The starting design was an antibody Fv set against an ABM domain-containing protein, covering a site made of helices, strands and a loop. All the structures and binding outcomes described here came from computational prediction rather than from experiment.

Target sequence: MSEQIRLVILITTLPGRGHEQIAAFERLAPTVRAEEGCLRYDLHQVAGDPDRFVLIEQWAGRQALDAHDAAPHMVEADAANKAFRAGPAEVIRLAADPVA

Starting design: VH: QVQLQQWGAGLLKPSETLSLTCAVYGGSFGRHFWSWIRQPPGKGLEWIGEIDQNGWTSYNPSLKSRVTMSVDTSKNQFSLKVSSVTAADTAVYFCARRRLYTRAMDVWGKGTTVTVSS VL: QSVLTQPPSASGTPGQRVSISCSGSSSNIGSNLVWWYQQLPGTAPKLLIFDNDERPSGVPDRFSGSKSGTSASLAISGLRSEDEADYYCAALDSSLNAVVFGTGTKVTVL

Predicted complex (target, then binder):
Amino acid sequence: MSEQIRLVILITTLPGRGHEQIAAFERLAPTVRAEEGCLRYDLHQVAGDPDRFVLIEQWAGRQALDAHDAAPHMVEADAANKAFRAGPAEVIRLAADPVA
Amino acid sequence: QVQLQQWGAGLLKPSETLSLTCAVYGGSFGRHFWSWIRQPPGKGLEWIGEIDQNGWTSYNPSLKSRVTMSVDTSKNQFSLKVSSVTAADTAVYFCARRRLYTRAMDVWGKGTTVTVSS
Amino acid sequence: QSVLTQPPSASGTPGQRVSISCSGSSSNIGSNLVWWYQQLPGTAPKLLIFDNDERPSGVPDRFSGSKSGTSASLAISGLRSEDEADYYCAALDSSLNAVVFGTGTKVTVL
């Protein structure tokens, strides 16, 4: 059985530019959620800090994540993010299953 | 199949600047970290740093003051400069691809031998 | 000093199992995925194991990885003469924001 992959992505925007992260996510998310093996793709703004975000991702297996990572829409989104992000996102790989 | 081809000057004098370039063939330049790693003769691997398509870098803290990386997305190339070299910088230098989601360095160049005289 | 510690050498005869330890800390192996590289003499390193225990396409299943706490291990079962090489573990170190490599282990097939 292919093991599901769970990721937490920590994102910080330049000061006062958090609304651009939201807008970029709103444009991108329908395409990502339609990808084969995308189980979850949700952006959360940190309470009390409009310039900090957590992106929650869940993928059916490695093949799905690899395809997502290479997708043209992701390449384009990452290039555009430079305009409003304070640096590269931090990627955290979670254990396959949540603690019961 | 993604392939990396690297080149640059192989013989330097102390205090010169080492400059290496790596070109990416057979795949997308985006969505990756582009890394440099070195290996002194008979010794282990040392990570130098990495750069993404947007020019964001992470450098080995012990080398950070002397290291600069750059990217040229129009040519699918990334480059390494190490200033003020000494004999301690003599090594084989490798470029490598590291996938965005903290995956390992899965494609490596063949290496460039750099010798700092003296 | 953020270097992962490996034994400098390991050996076995053909068909035996050889294990290589990799010892780190909470900021690297303890909180991040472990990678293993094989380096044949005179060549670039080749990815052997990623994400603690996964094999890239083309890597035989006699190579296996594991991780426990702040340590990781590479095992080679059914040892063959072509396995004679240097082996390095690696991981991200979150406190340094850098990749750290192990000290390397030379495997000799007797």

Residues are numbered sequentially along each chain, not by an antibody scheme. Heavy-chain Tyr101, in CDR-H3, lay among target Leu7, Leu65, His68 and Val91, while heavy-chain Arg31 paired with target Asp69 and Asp78. From CDR-H2, heavy-chain Asn54 and Trp56 met target Lys82, and the tryptophan extended over the adjoining loop. The light chain faced target Arg62 and Arg93.

The first variant combined heavy-chain Ser28 to Thr with light-chain Asp51 to Gly. The serine had grazed target Val75, and the aspartate had formed salt bridges with target Arg62 and Arg93. Predicted binding was reduced, so the starting design stayed. The variant could not be placed reliably on the target. Loss of the salt bridges was the likelier cause, although neither mutation was tested alone.

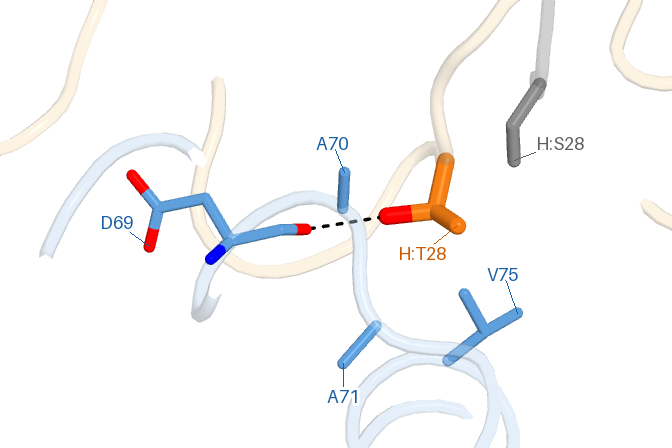
Heavy-chain Ser28 to Thr, with the old side chain in gray, the new one in orange and target Asp69, Ala70, Ala71 and Val75 in blue. Dashes in these pictures mark polar contacts in a single prediction; a bond that most other predictions lack is treated as absent in the text.

Heavy-chain Leu100 to Ile altered a residue in light contact with target Asp69 and Val91. The mutation was predicted to be tolerated, without gain, and was not kept. Isoleucine made the same marginal contacts, suggesting that either shape fitted.

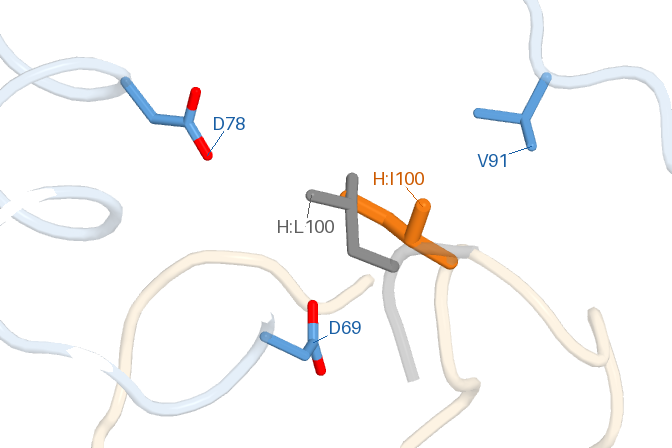
Heavy-chain Leu100 to Ile, with target Asp69, Asp78 and Val91.

Heavy-chain Asn54 to Phe replaced a residue that hydrogen-bonded to the backbone of target Asp78 and rested against target Lys82, which also bonded to the asparagine's backbone. The calculation disfavored it, and it was dropped. No dependable binding mode emerged, perhaps because a phenyl ring could not reproduce the amide's hydrogen bonding.

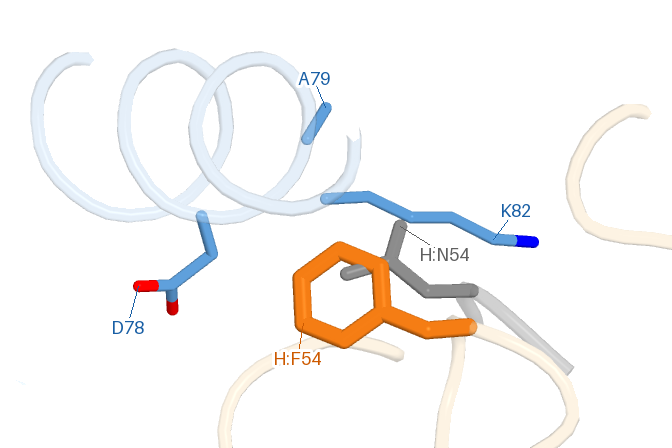
Heavy-chain Asn54 to Phe, with target Asp78, Ala79 and Lys82.

Heavy-chain Trp56 to Thr changed the residue lying across target Lys82, Arg85, Gly87 and Pro88. It was predicted to weaken binding greatly, and tryptophan was retained. The modelled complex was uncertain. Glycine, proline and the aliphatic stems of basic residues suit a broad, flat ring, and threonine was probably too small to cover them.

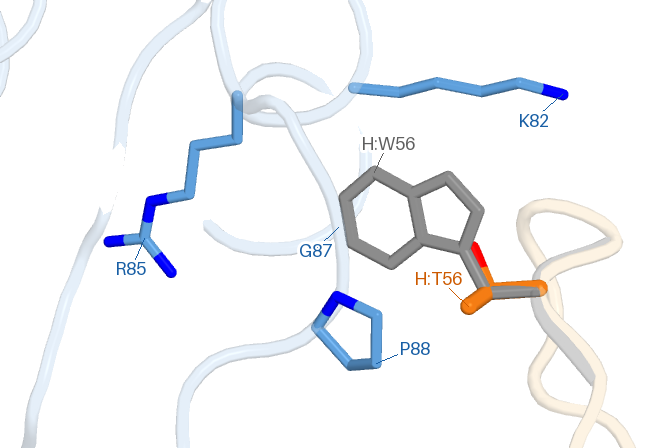
Heavy-chain Trp56 to Thr, laid onto the earlier design's pose, with target Lys82, Arg85, Gly87 and Pro88.

Heavy-chain Asp52 to Asn concerned a residue that only brushed target Pro88. This mutation was expected to enhance affinity, and the variant became the best design so far. Asparagine touched the proline just as lightly, so the contacts did not explain the gain. A neutral amide may have been easier than a carboxylate to shield from water.

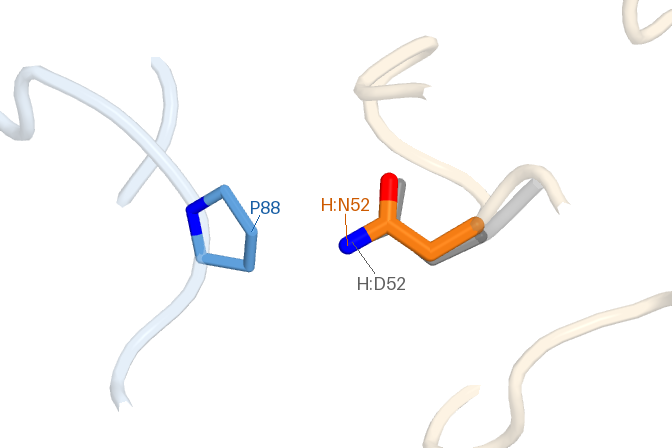
Heavy-chain Asp52 to Asn, with target Pro88.

On this new background, heavy-chain Asn54 to Phe was tried again, with the asparagine still bonded to target Asp78 and Lys82. Predicted binding was sharply reduced, and the mutation was discarded. Again there was no trustworthy pose, consistent with a poor fit for a bulky, nonpolar ring.

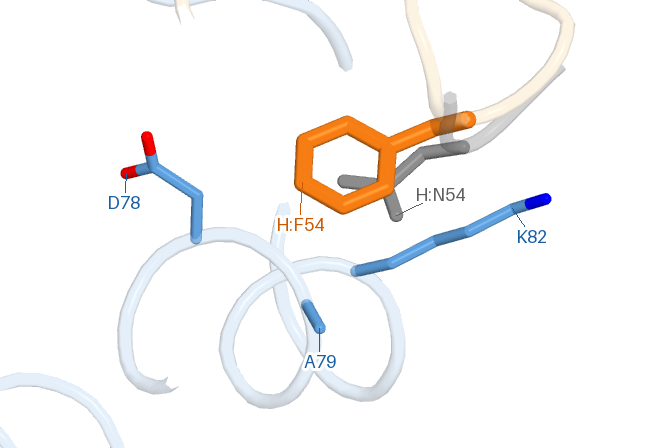
Heavy-chain Asn54 to Phe, beside target Asp78, Ala79 and Lys82.

The next variant paired heavy-chain Tyr101 to Glu with light-chain Phe50 to Asp. The tyrosine had nestled against target Leu7, Leu65, His68 and Asp69, and the phenylalanine against target Arg62. The pair was predicted to be severely damaging and was rejected. Its contacts could not be established. Placing a charge among leucines was probably costly, but the loss of either ring could have contributed.

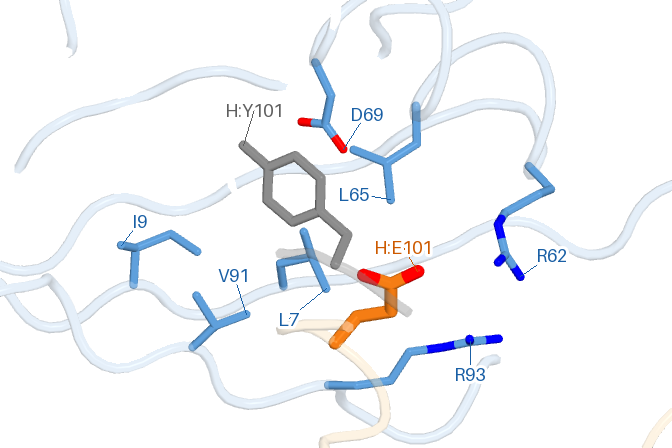
Heavy-chain Tyr101 to Glu, with target Leu7, Ile9, Leu65, Asp69 and Val91.

Heavy-chain Arg103 to Val exchanged a residue that hydrogen-bonded to the backbone of target Val91. It was expected to reduce affinity, so arginine stayed. Valine made no consistent contact, and target Asp69 lost both its backbone hydrogen bond with heavy-chain Arg31 and its salt bridge with heavy-chain Arg99. The original arginine may therefore have helped to position neighboring contacts.

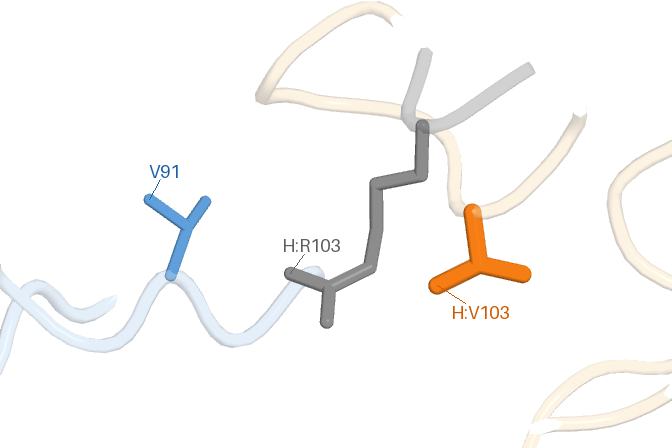
Heavy-chain Arg103 to Val, with target Val91.

Heavy-chain Arg31 to Lys followed. The arginine had formed salt bridges with target Asp69 and Asp78, bonded to the backbone of the former, and lain along target Met74 and Val75. Although the charge was conserved, the calculation strongly disfavored the variant, which was set aside without a reliable pose. The site seemed to need the flat guanidinium group, which spreads its hydrogen bonds more widely than lysine's amine.

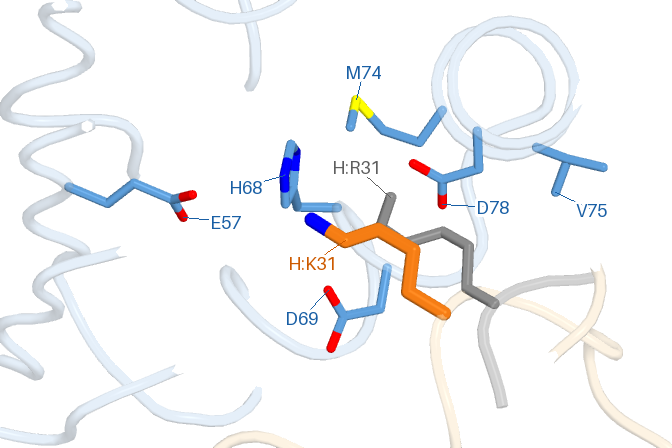
Heavy-chain Arg31 to Lys, with target Asp69, Met74, Val75 and Asp78.

Heavy-chain Trp56 to Ser returned to the ring covering target Lys82, Arg85, Gly87 and Pro88. Predicted binding was greatly reduced, and the mutation was not adopted. As with threonine, the complex was ill defined, suggesting that a small hydroxyl side chain could not replace the indole surface.

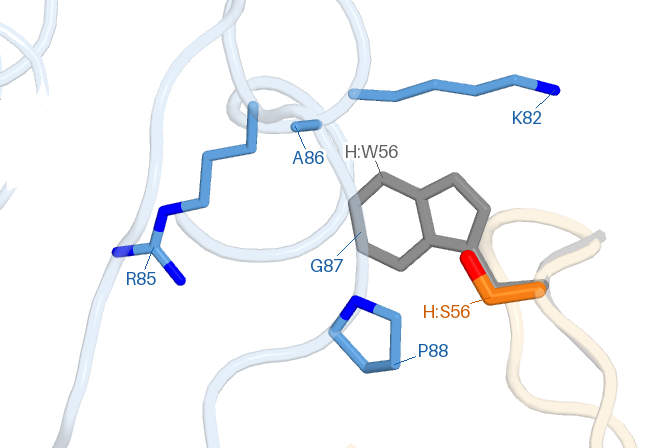
Heavy-chain Trp56 to Ser, laid onto the earlier design's pose, with target Lys82, Arg85, Gly87 and Pro88.

Heavy-chain Leu100 to Asn was combined with light-chain Leu33 to Asp. These leucines had rested on target Val91 and Arg93, respectively. Together the mutations were predicted to weaken binding substantially, and both were dropped. No convincing arrangement was found, even with an acid available to the target arginine. Lost nonpolar contact at either position was a plausible cause.

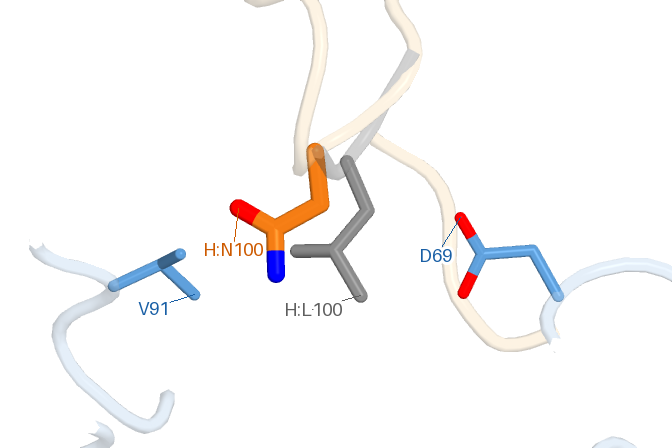
Heavy-chain Leu100 to Asn, with target Asp69 and Val91.

Another variant joined heavy-chain Arg31 to Asp with heavy-chain Tyr101 to Met. The arginine had bridged target Asp69 and Asp78, while the tyrosine touched target Leu7, Leu65, His68 and Asp69. This combination was heavily disfavored by the calculation and went no further. Its placement was unresolved. Repulsion between the new aspartate and the target's acids was likely, though the methionine's share could not be separated.

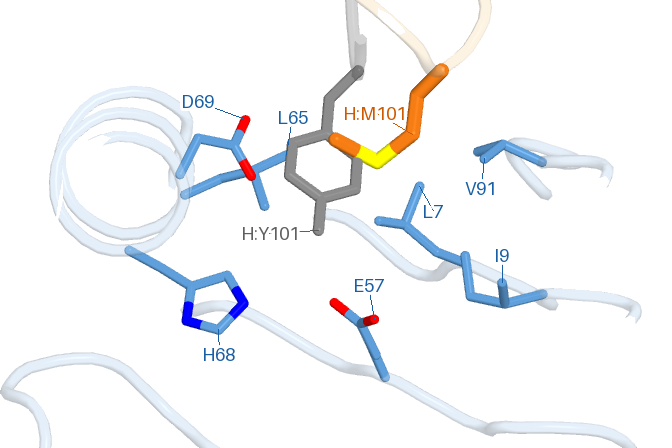
Heavy-chain Tyr101 to Met, with target Leu7, Leu65, His68, Asp69 and Val91.

Heavy-chain Asn54 to Glu revisited the residue bonded to target Asp78 and Lys82. It was predicted to be damaging, and asparagine remained. Glutamate gained a hydrogen bond to target Asn81 and a salt bridge with target Arg85, but pressed against the like-charged target Asp78. Heavy-chain Arg31 also lost contact with target Val75 and its bond to the target Asp69 backbone. These costs apparently outweighed the gains, including new packing by heavy-chain Ser28 and Trp56.

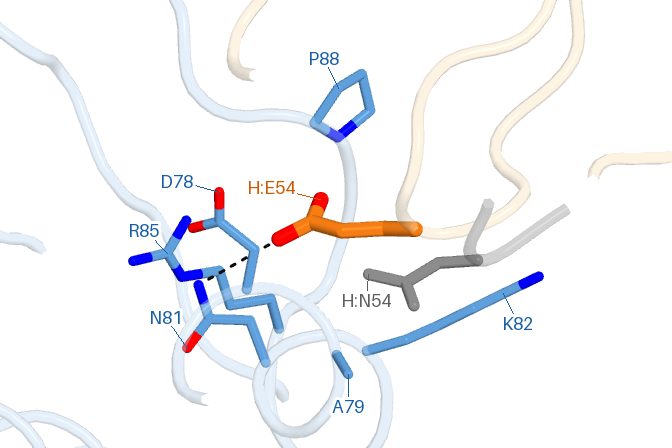
Heavy-chain Asn54 to Glu, with target Asp78, Asn81, Lys82 and Arg85.

Heavy-chain Thr102 to Tyr changed a residue that scarcely reached target Arg62. Predicted binding was greatly improved, making this the best design so far. Tyrosine hydrogen-bonded to target Asp66, probably because its length carried a hydroxyl farther than threonine could. The gain came despite the loss of heavy-chain polar links from Asn54 to target Lys82, Arg99 to target Asp69 and Arg103 to target Val91.

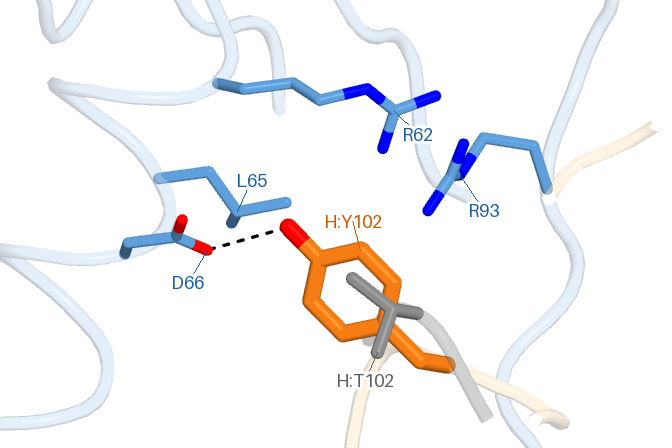
Heavy-chain Thr102 to Tyr, with target Arg62, Leu65, Asp66 and Arg93.

Heavy-chain Asn54 to Phe was then coupled with light-chain Leu92 to Lys. By now the asparagine simply leaned on target Lys82, and the leucine had no persistent target contact. The pair was expected to reduce affinity and was not carried forward. Phenylalanine lay against target Asp78, Ala79 and Lys82, while the new lysine found no steady partner. Heavy-chain Arg103 regained its hydrogen bond, but heavy-chain Trp56 and Leu100 lost packing against target Arg85 and Val91, respectively. The ring may have displaced other contacts, although an effect of the lysine could not be excluded.

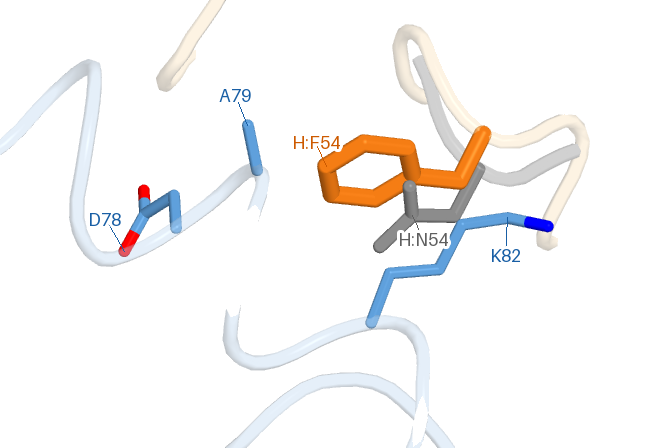
Heavy-chain Asn54 to Phe, near target Asp78, Ala79 and Lys82.

Heavy-chain Tyr101 to Thr replaced a residue that contacted target Leu7, Leu65, His68, Asp69 and Val91 and hydrogen-bonded to the histidine. The mutation was predicted to be highly damaging, so tyrosine was kept. Threonine reached only target Leu65. It presumably left this largely nonpolar patch underfilled, and the restored salt bridge between heavy-chain Arg99 and target Asp69 did not compensate.

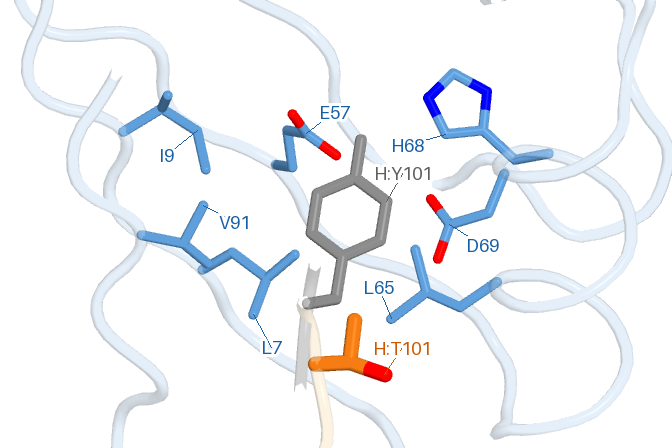
Heavy-chain Tyr101 to Thr, with target Leu7, Leu65, His68, Asp69 and Val91.

Heavy-chain Tyr102 to His altered the hydrogen-bond partner of target Asp66. It was predicted to weaken binding markedly and was rejected. Histidine nevertheless kept that bond and lay against target Arg62, while heavy-chain Asn54 and Arg99 recovered their polar links to target Lys82 and Asp69. The contacts thus did not account for the loss, and tyrosine's size or bonding geometry may have mattered.

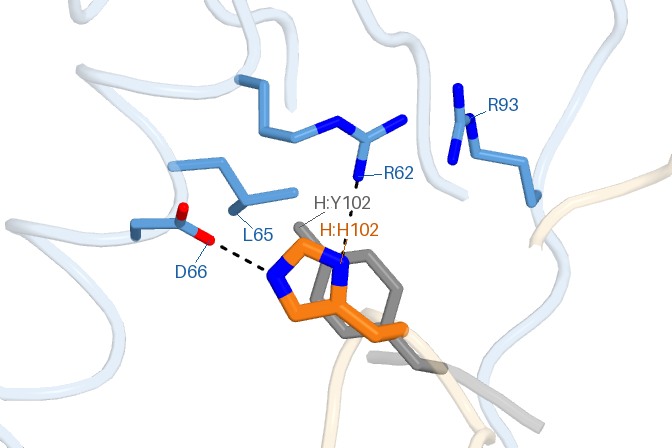
Heavy-chain Tyr102 to His, with target Arg62, Leu65, Asp66 and Arg93.

Heavy-chain His32 to Lys was made together with heavy-chain Leu100 to Ile. The histidine had skimmed target Asp69, and the leucine had sat against target Val91. The calculation favored the pair, and both were kept. Lysine made no stable contact and isoleucine only grazed target Asp69 and Val91, leaving the gain unexplained. Longer-range attraction between lysine and the target's acids was possible, but isoleucine had been tested alone only on an earlier background, so neither mutation could be credited.

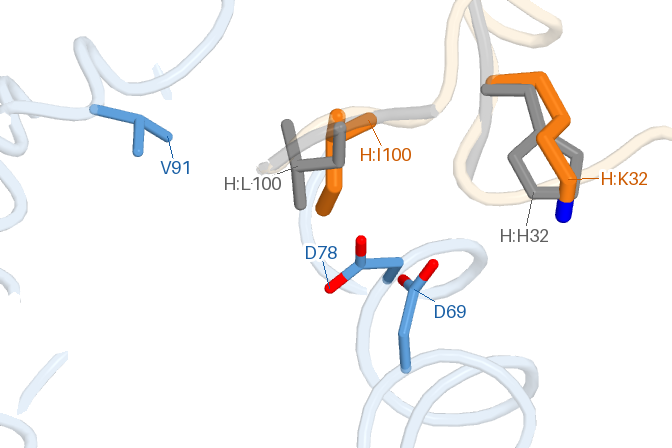
Heavy-chain His32 to Lys and Leu100 to Ile, with target Asp69, Asp78 and Val91.

This variant was the best overall, with predicted binding greatly improved over the start and a confidently modelled interface. It carried the heavy-chain mutations His32 to Lys, Asp52 to Asn, Leu100 to Ile and Thr102 to Tyr, with the light chain unchanged.

Final design: VH: QVQLQQWGAGLLKPSETLSLTCAVYGGSFGRKFWSWIRQPPGKGLEWIGEINQNGWTSYNPSLKSRVTMSVDTSKNQFSLKVSSVTAADTAVYFCARRRIYYRAMDVWGKGTTVTVSS VL: QSVLTQPPSASGTPGQRVSISCSGSSSNIGSNLVWWYQQLPGTAPKLLIFDNDERPSGVPDRFSGSKSGTSASLAISGLRSEDEADYYCAALDSSLNAVVFGTGTKVTVL

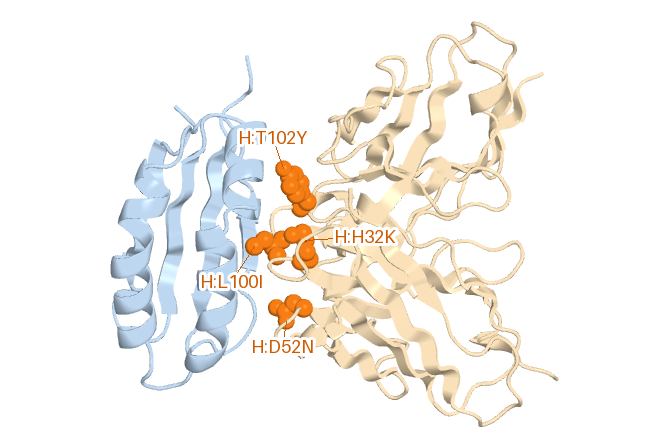
The whole final complex, with the target in pale blue, the binder in pale orange and the side chains that differ from the start as orange spheres.

Against this target, the predictions favored an interface carried by an arginine and large aromatic residues of the heavy chain. Arg31 spanned target Asp69 and Asp78, Trp56 covered the stretch from target Lys82 to Pro88, and Tyr101 filled the patch around target Leu7, Leu65, His68 and Val91. Heavy-chain Tyr102 hydrogen-bonded to both target Arg62 and Asp66 in the final model. Around these, the heavy chain fared best with neutral asparagines at positions 52 and 54, arginine at 103, and Lys32 together with Ile100. Light-chain Leu33, Phe50 and Asp51 offered packing and a negative charge to target Arg62 and Arg93, though each was changed only alongside another mutation.

The predictions argued against small side chains at heavy-chain positions 56 and 101, and against a bulky ring or an acid at heavy-chain position 54, next to target Asp78. They also disfavored the seemingly conservative heavy-chain mutations Arg31 to Lys and Tyr102 to His, where keeping a charge or a hydrogen bond was not enough to preserve predicted binding.